# A minibinder against DNA polymerase III subunit chi

Target, DNA polymerase III subunit chi from Sulfuriferula (possibly a single domain of it): MTRVDFYSNATDKLELARLIIQKAHRQGLSIMVHSTDQQALGELDRRLWSDPATSFLPHCSTEAAHAAQTPVVLGADIGDLSHNDVLINLNDTTPGFFSRFERLIEIVSLDETDRETARQRWVFYKQRGYAMSNHDMSKK

Starting binder, 65 residues: QLSSAAKEILARLKRKYWERFLPVWALVKDPKARQELFQEFAKKLQERLKEALEALEAAEEEEED

The predicted pose of the binder on its target:
């Protein structure tokens, strides 16, 4: 059953996503980043290529020809891909395929609108009995 | 800490090697062979990145003087 981890008070959602991807990839896990914001996906792609400078983190679009063989995929829909370890949600709504994954990671910024929509998702998961945790990023 | 220019050079190197590897890797169907080939590629790329980093650091030191 999917475990849901919230990361709250994130000052930079894309950097936190990059760090989580890096850690999960070192563990050999398959990862999807869910977003419909092409600008955010493009910036995350750029960061994954450049940081850390000597690190190699293979990633591609969920629509790429080699997506099925790539451990990290970025996109809106998982389709027929078999990634099932970690889902990182960058949208303000829950993707319908989230329960295919062992972990769902929700990242919440300091923006009040973002917090409100995230609270609605928290209630949704809690009412359905998912195991849940919150990690407060203001405590560095 | 690396300059932004140096980070971009390394990022382009990663993309160049990855793009050259992908067509070869796509031809290998056996899952074990695919994983082994990927790991070998990744190891060699890491070695190249370390060499390039050392060269970039040396060049930046000389320009400061």

The site centres on a target loop that includes D51 through F56 and P58. Helical target residues W49 and S50 precede it, while H66 and Q69 extend the surface. The binder meets this site with two helices. All structures and outcomes here are computed, so each verdict reflects a predicted interface and no measured affinity.

## Along the target loop and out to H66

In silico, the Q46N variant's affinity is on par with that of the starting binder. Q46, on binder helix 2, hydrogen-bonds to the backbone of target T54, whereas the shorter asparagine only grazes that residue. The bond appears to add little in this setting, and the starting sequence remains the working design.

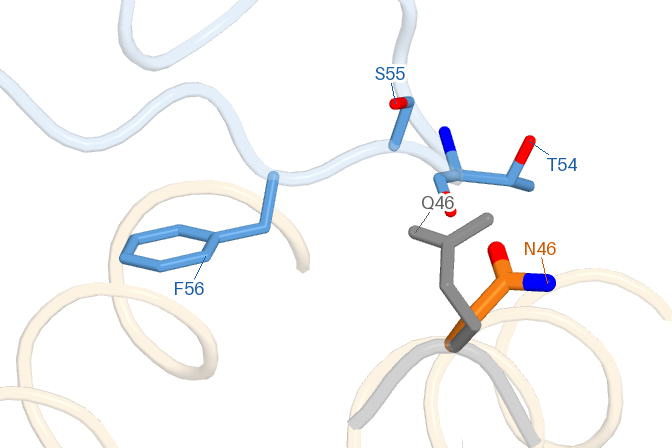
Q46N beside target T54, S55 and F56, with the old side chain in gray, the new one in orange and target residues in blue. Each close-up shows one of several predicted models, with close polar atoms joined by dashes; some don't hold up in repeat predictions, and the text doesn't count them.

Introduce K14L and what you get is a decline in predicted binding. K14, on helix 1, lies against target W49 and hydrogen-bonds to the backbone of W49, P52, A53 and S55. Leucine has no side-chain donor for those carbonyls, which may be why the binder can no longer be placed reliably. K14 stays.

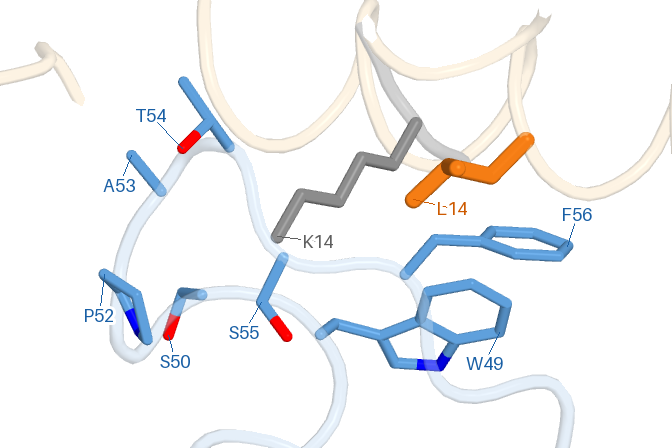
K14L with target W49, S50 and the loop from P52 to F56.

If L22M is made, binding to the target is likely to be comparable. Either hydrophobic side chain at this helix 1 position rests against target H66. Binder R34 loses its contact with target Q69 at no evident cost, and the working design keeps L22.

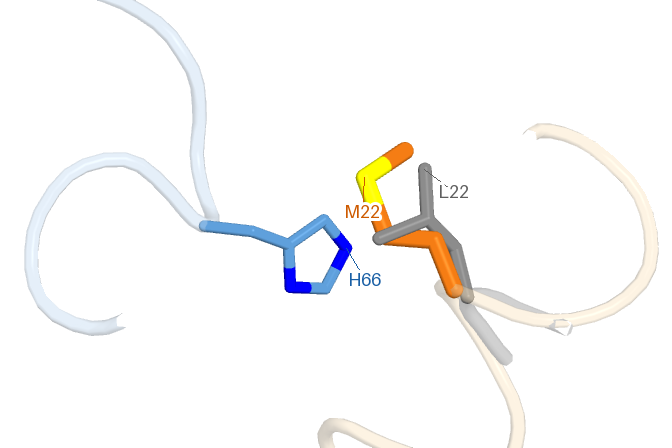
L22M next to target H66.

Mutant A11L shows diminished binding in the model. A11 on helix 1 sits against target W49 and S50, and with leucine no convincing complex emerges. The gap between the chains probably has no room for so large a side chain, and alanine is retained.

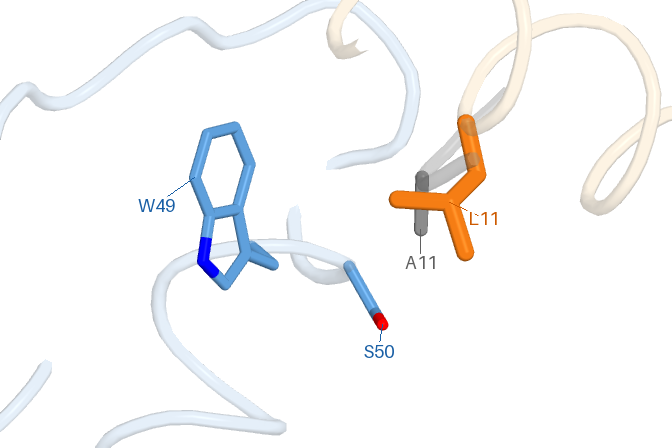
A11L facing target W49 and S50.

With K14Y tried, binding to the target drops, per model. The lysine's bonds to the target backbone give way to an uncertain binding mode. Tyrosine can donate a hydrogen bond, but its bulky, neutral ring seems a poor stand-in for a flexible chain with a charged tip.

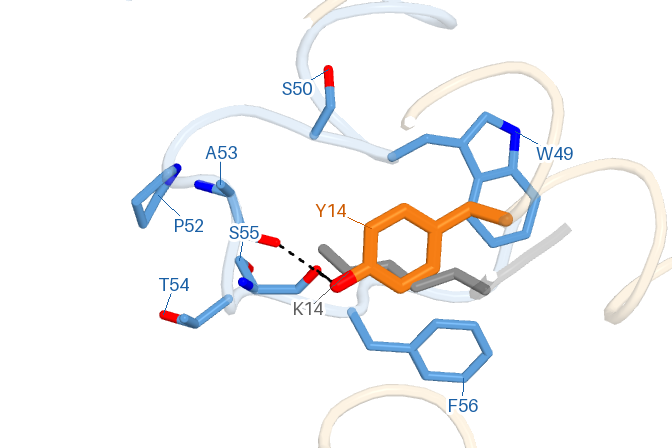
K14Y among target residues including W49, P52, A53 and S55.

In silico, the Q46M variant's affinity roughly matches that of the working design. Methionine gives up the backbone bond to target T54 and just brushes it, while binder F38 gains a contact with target H25. The T54 bond again looks dispensable, and the substitution is not adopted.

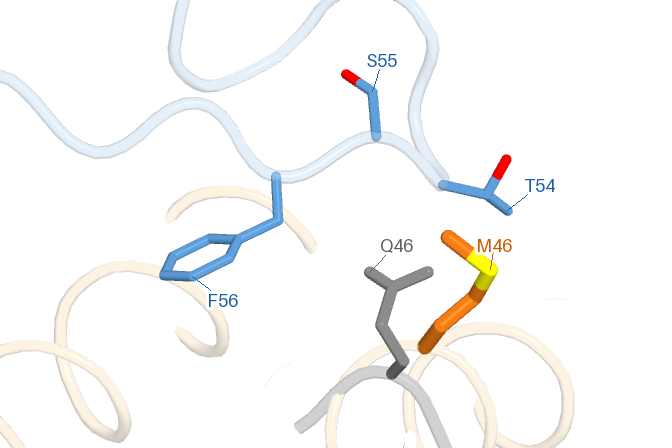
Q46M near target T54, S55 and F56.

## The hydrophobic surface around target W49, F56 and P58

Introduce F38L and the computed result is an improvement in binding. F38 on helix 2 contacts target F56 and P58, while leucine lies against P58 and P71. The smaller, branched side chain may fit the proline rings more comfortably. F38L enters the working design.

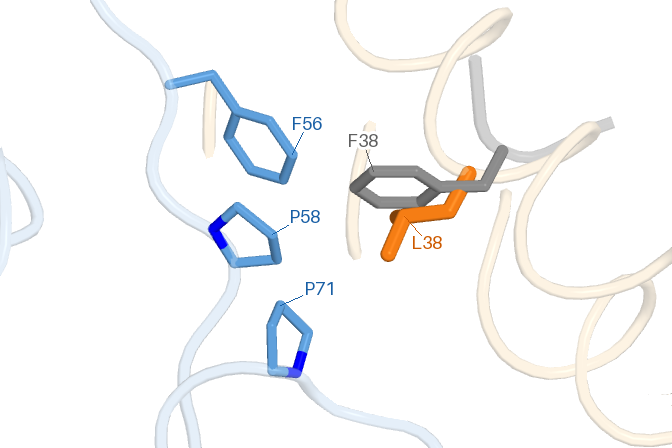
F38L with target F56, P58 and P71.

If A11G is made, binding is expected to be poorer. Alanine now rests on target S50, and glycine scarcely reaches either S50 or W49. Elsewhere, binder E8 gains a salt bridge with target R46, K14 gains packing against target S55, and L38 trades target P58 for F56. The lost methyl group and glycine's weak helix propensity plausibly outweigh the gains, so A11 stays.

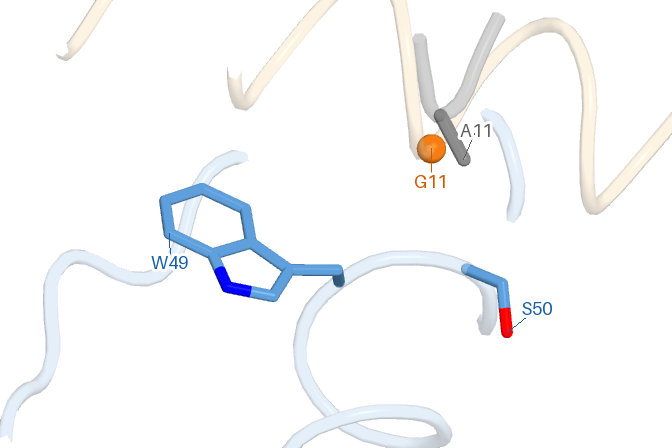
A11G opposite target W49 and S50.

Mutant W18I has sharply diminished predicted binding. W18 on helix 1 spans target W49, F56 and P58, and the isoleucine design finds no dependable docking position. A short aliphatic side chain presumably cannot cover the surface that the broad indole does.

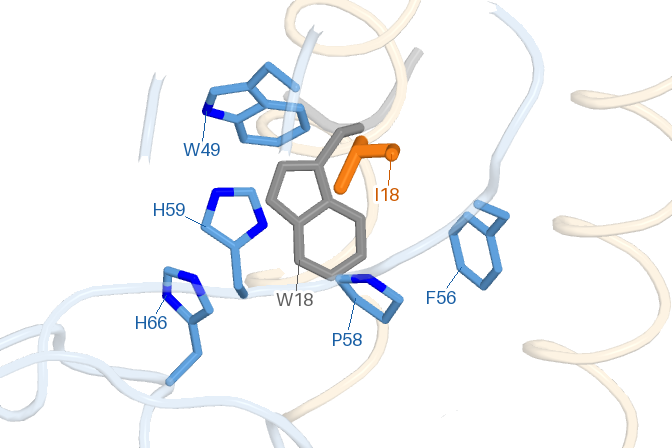
W18I with target W49, F56, P58, H59 and H66.

With K14N tried, binding drops steeply, per model, and the binder's placement becomes uncertain. Asparagine is polar, but it is uncharged and probably too short to reach the target carbonyls that lysine gathers together. The working design keeps K14.

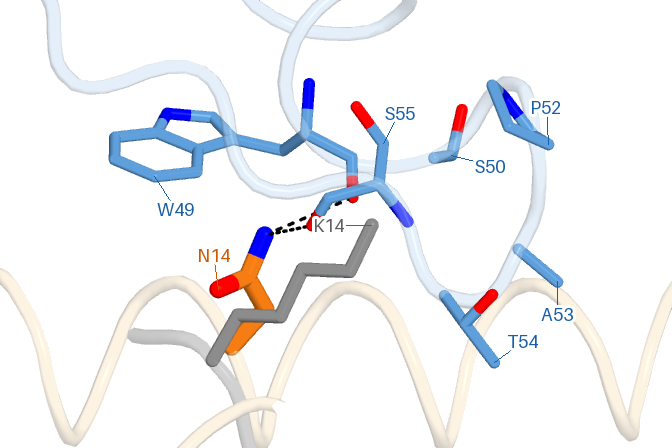
K14N beside target W49, S50 and P52 through S55.

## The rim of the site and the loop at target A53 and T54

In silico, the Q35R variant's affinity improves over the working design. Neither glutamine nor arginine at this helix 2 position makes a persistent contact with the target, so the contacts do not explain the gain. The working design becomes F38L+Q35R.

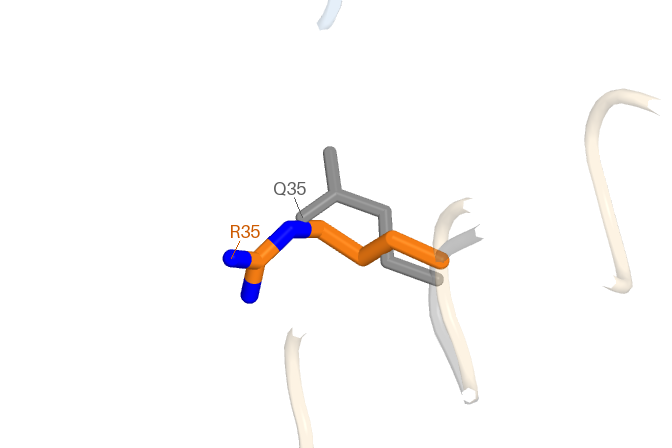
Q35R on the binder, with no target residue near enough to be drawn.

Introduce L49S and what you get is a large decline in modelled binding. Binder L49 on helix 2 touches target T54, and serine still does. Serine offers far less nonpolar surface, however, so the loss may lie in the quality of that packing or in the stability of the helix. Leucine stays.

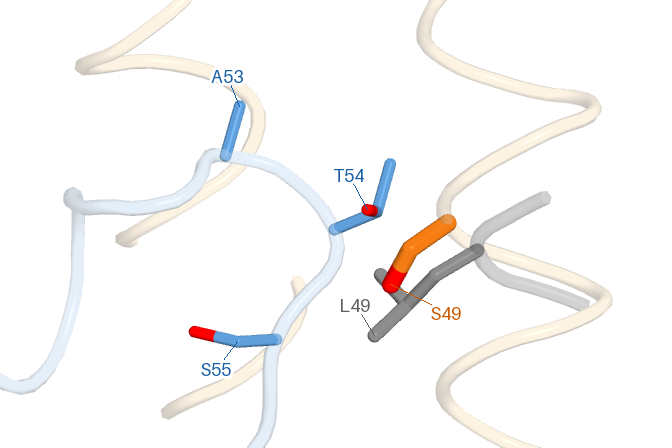
L49S near target A53, T54 and S55.

If L10Y is made, binding is predicted to be much poorer. L10 on helix 1 nestles against target A53, which tyrosine hardly meets. Helix 2 also suffers: L53 parts from target T54, and Q46 loses the contact with target S55 and the backbone bond to F56 that it has in the current working design. The ring may disturb how both helices sit on the loop.

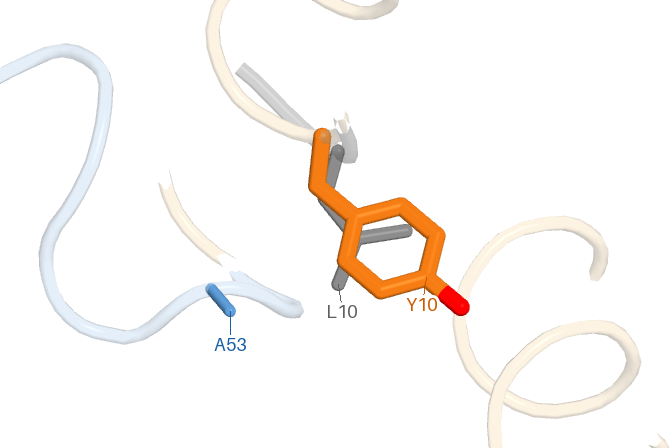
L10Y next to target A53.

Mutant R34Y shows greatly diminished binding in the model. Both side chains at this helix 2 position lie against target Q69, but binder Q46 loses its bond to the backbone of target F56. That loss or the removal of a positive charge could contribute, though the local contact offers no explanation. R34 is retained.

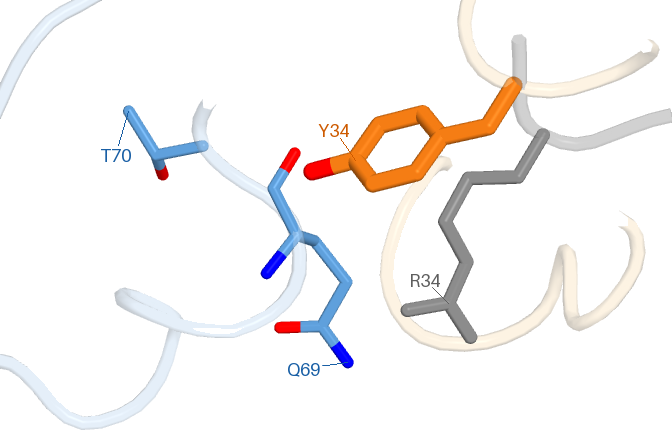
R34Y with target Q69 and T70.

With K14R tried, binding falls heavily, per model. Arginine keeps the positive charge, yet no well-defined complex replaces the one in which lysine bonds to the target backbone. Charge alone seems insufficient: the carbonyls may suit a compact ammonium group better than a wide, flat guanidinium.

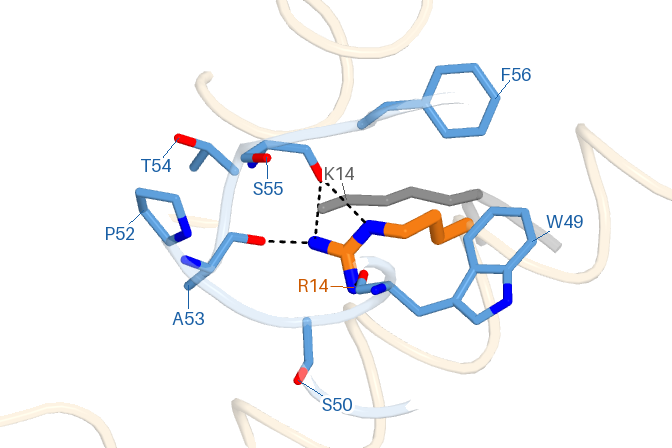
K14R with target W49, S50 and the P52 to F56 loop.

In silico, the L10I variant's affinity declines relative to the working design. Isoleucine preserves the contact with target A53, so the contacts leave the cause open. Its branching close to the backbone may suit the helix or the local fit less well, and L10 stays.

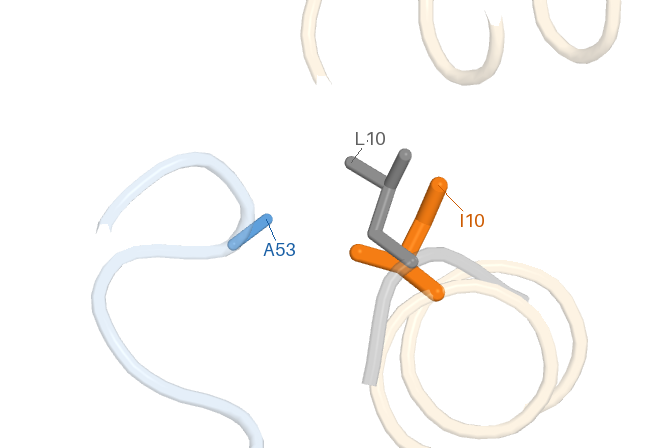
L10I facing target A53.

## Beside target F56 and W49

Introduce Q46N into F38L+Q35R and what you get is a large improvement in predicted binding. Here glutamine touches target S55 and hydrogen-bonds to the backbone of F56. Asparagine keeps that bond without the S55 contact, and binder K14 gains packing against target F56. The shorter amide may let the loop sit more snugly. The same substitution is neutral in the starting binder, so its value apparently depends on the background. It is carried forward.

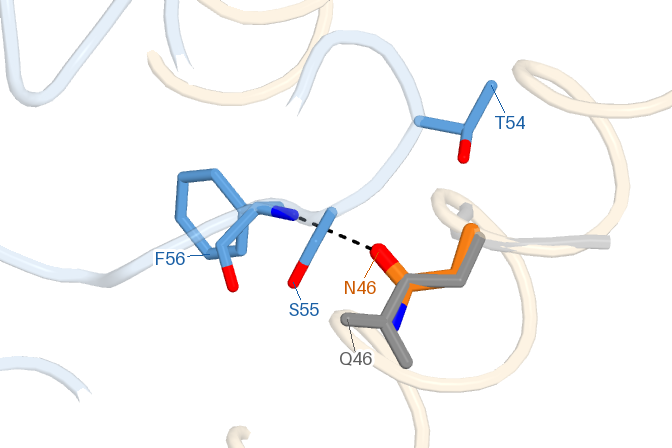
Q46N alongside target T54, S55 and F56.

If F41H is made, binding is expected to be far poorer. F41 on helix 2 leans on target F56, whereas histidine holds no lasting target contact. Binder L10 also loses target A53, K14 shifts its packing from target F56 to S55, and R34 loses a hydrogen bond to target Q69. A new bond from binder W25 to the Q69 backbone and a contact between L38 and target F56 do not compensate. Histidine is probably too polar for this patch, and F41 stays.

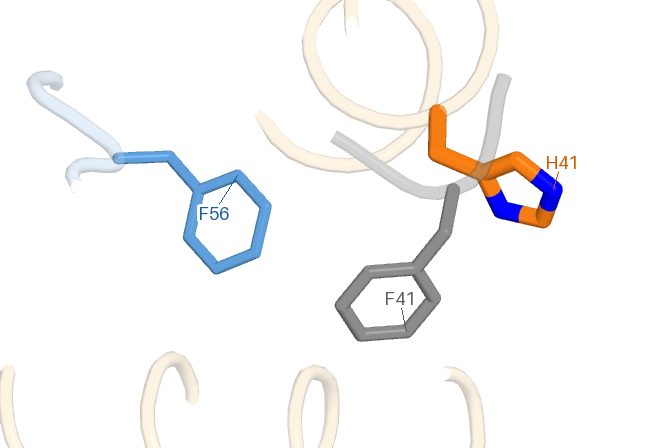
F41H next to target F56.

Mutant A11T has diminished computed binding. Alanine and threonine both touch target W49, so no lost contact accounts for the decline. Taken with leucine and glycine, the result suggests that this position suits a small side chain with a strong preference for helices. Alanine is kept.

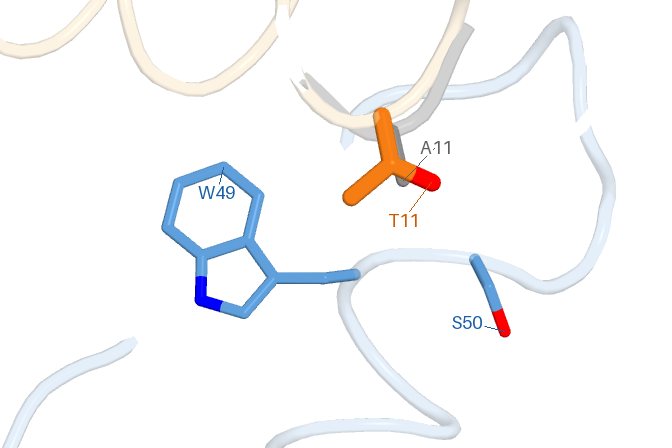
A11T beside target W49 and S50.

## The whole interface

The best design overall is F38L+Q35R+Q46N. It is predicted to bind far better than the starting binder, and its interface is modelled with confidence.

Final binder: QLSSAAKEILARLKRKYWERFLPVWALVKDPKARRELLQEFAKKLNERLKEALEALEAAEEEEED

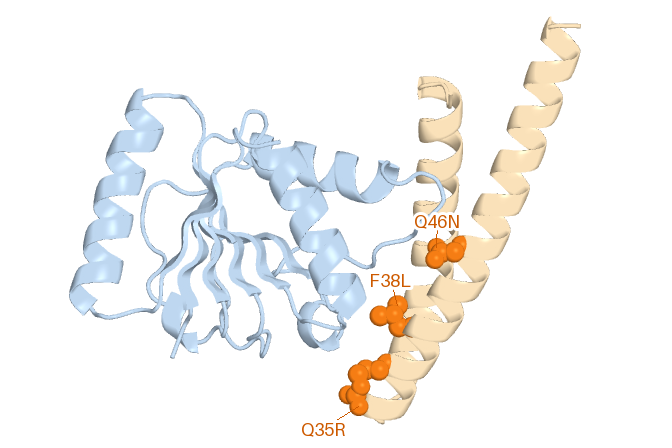
The final complex, with the target in pale blue, the binder in pale orange and the side chains that differ from the start as orange spheres.

The predictions favor a binder that bonds to the backbone of the target loop and covers the hydrophobic residues beside it. On helix 1, that means lysine at position 14, reaching the carbonyls of target W49, P52, A53 and S55, where leucine, tyrosine, asparagine and even arginine all fare worse. Around it, they favor tryptophan at 18 over target W49 and F56, alanine at 11 against W49, and leucine at 10 against A53.

On helix 2, they favor phenylalanine at 41 against target F56, leucine at 38 against P58 and P71, and leucine at 49 against T54. Arginine is preferred to tyrosine at 34, beside target Q69, and to glutamine at 35, for reasons the contacts do not reveal. With L38 and R35 in place, asparagine is the favored side chain at 46 for bonding to the target's F56 backbone. Binder position 22 tolerates methionine in the starting background.

The predictions argue against replacing binder K14, shrinking W18, moving to either a larger or a smaller residue at 11, putting tyrosine or isoleucine at 10, and placing polar side chains at 41 or 49.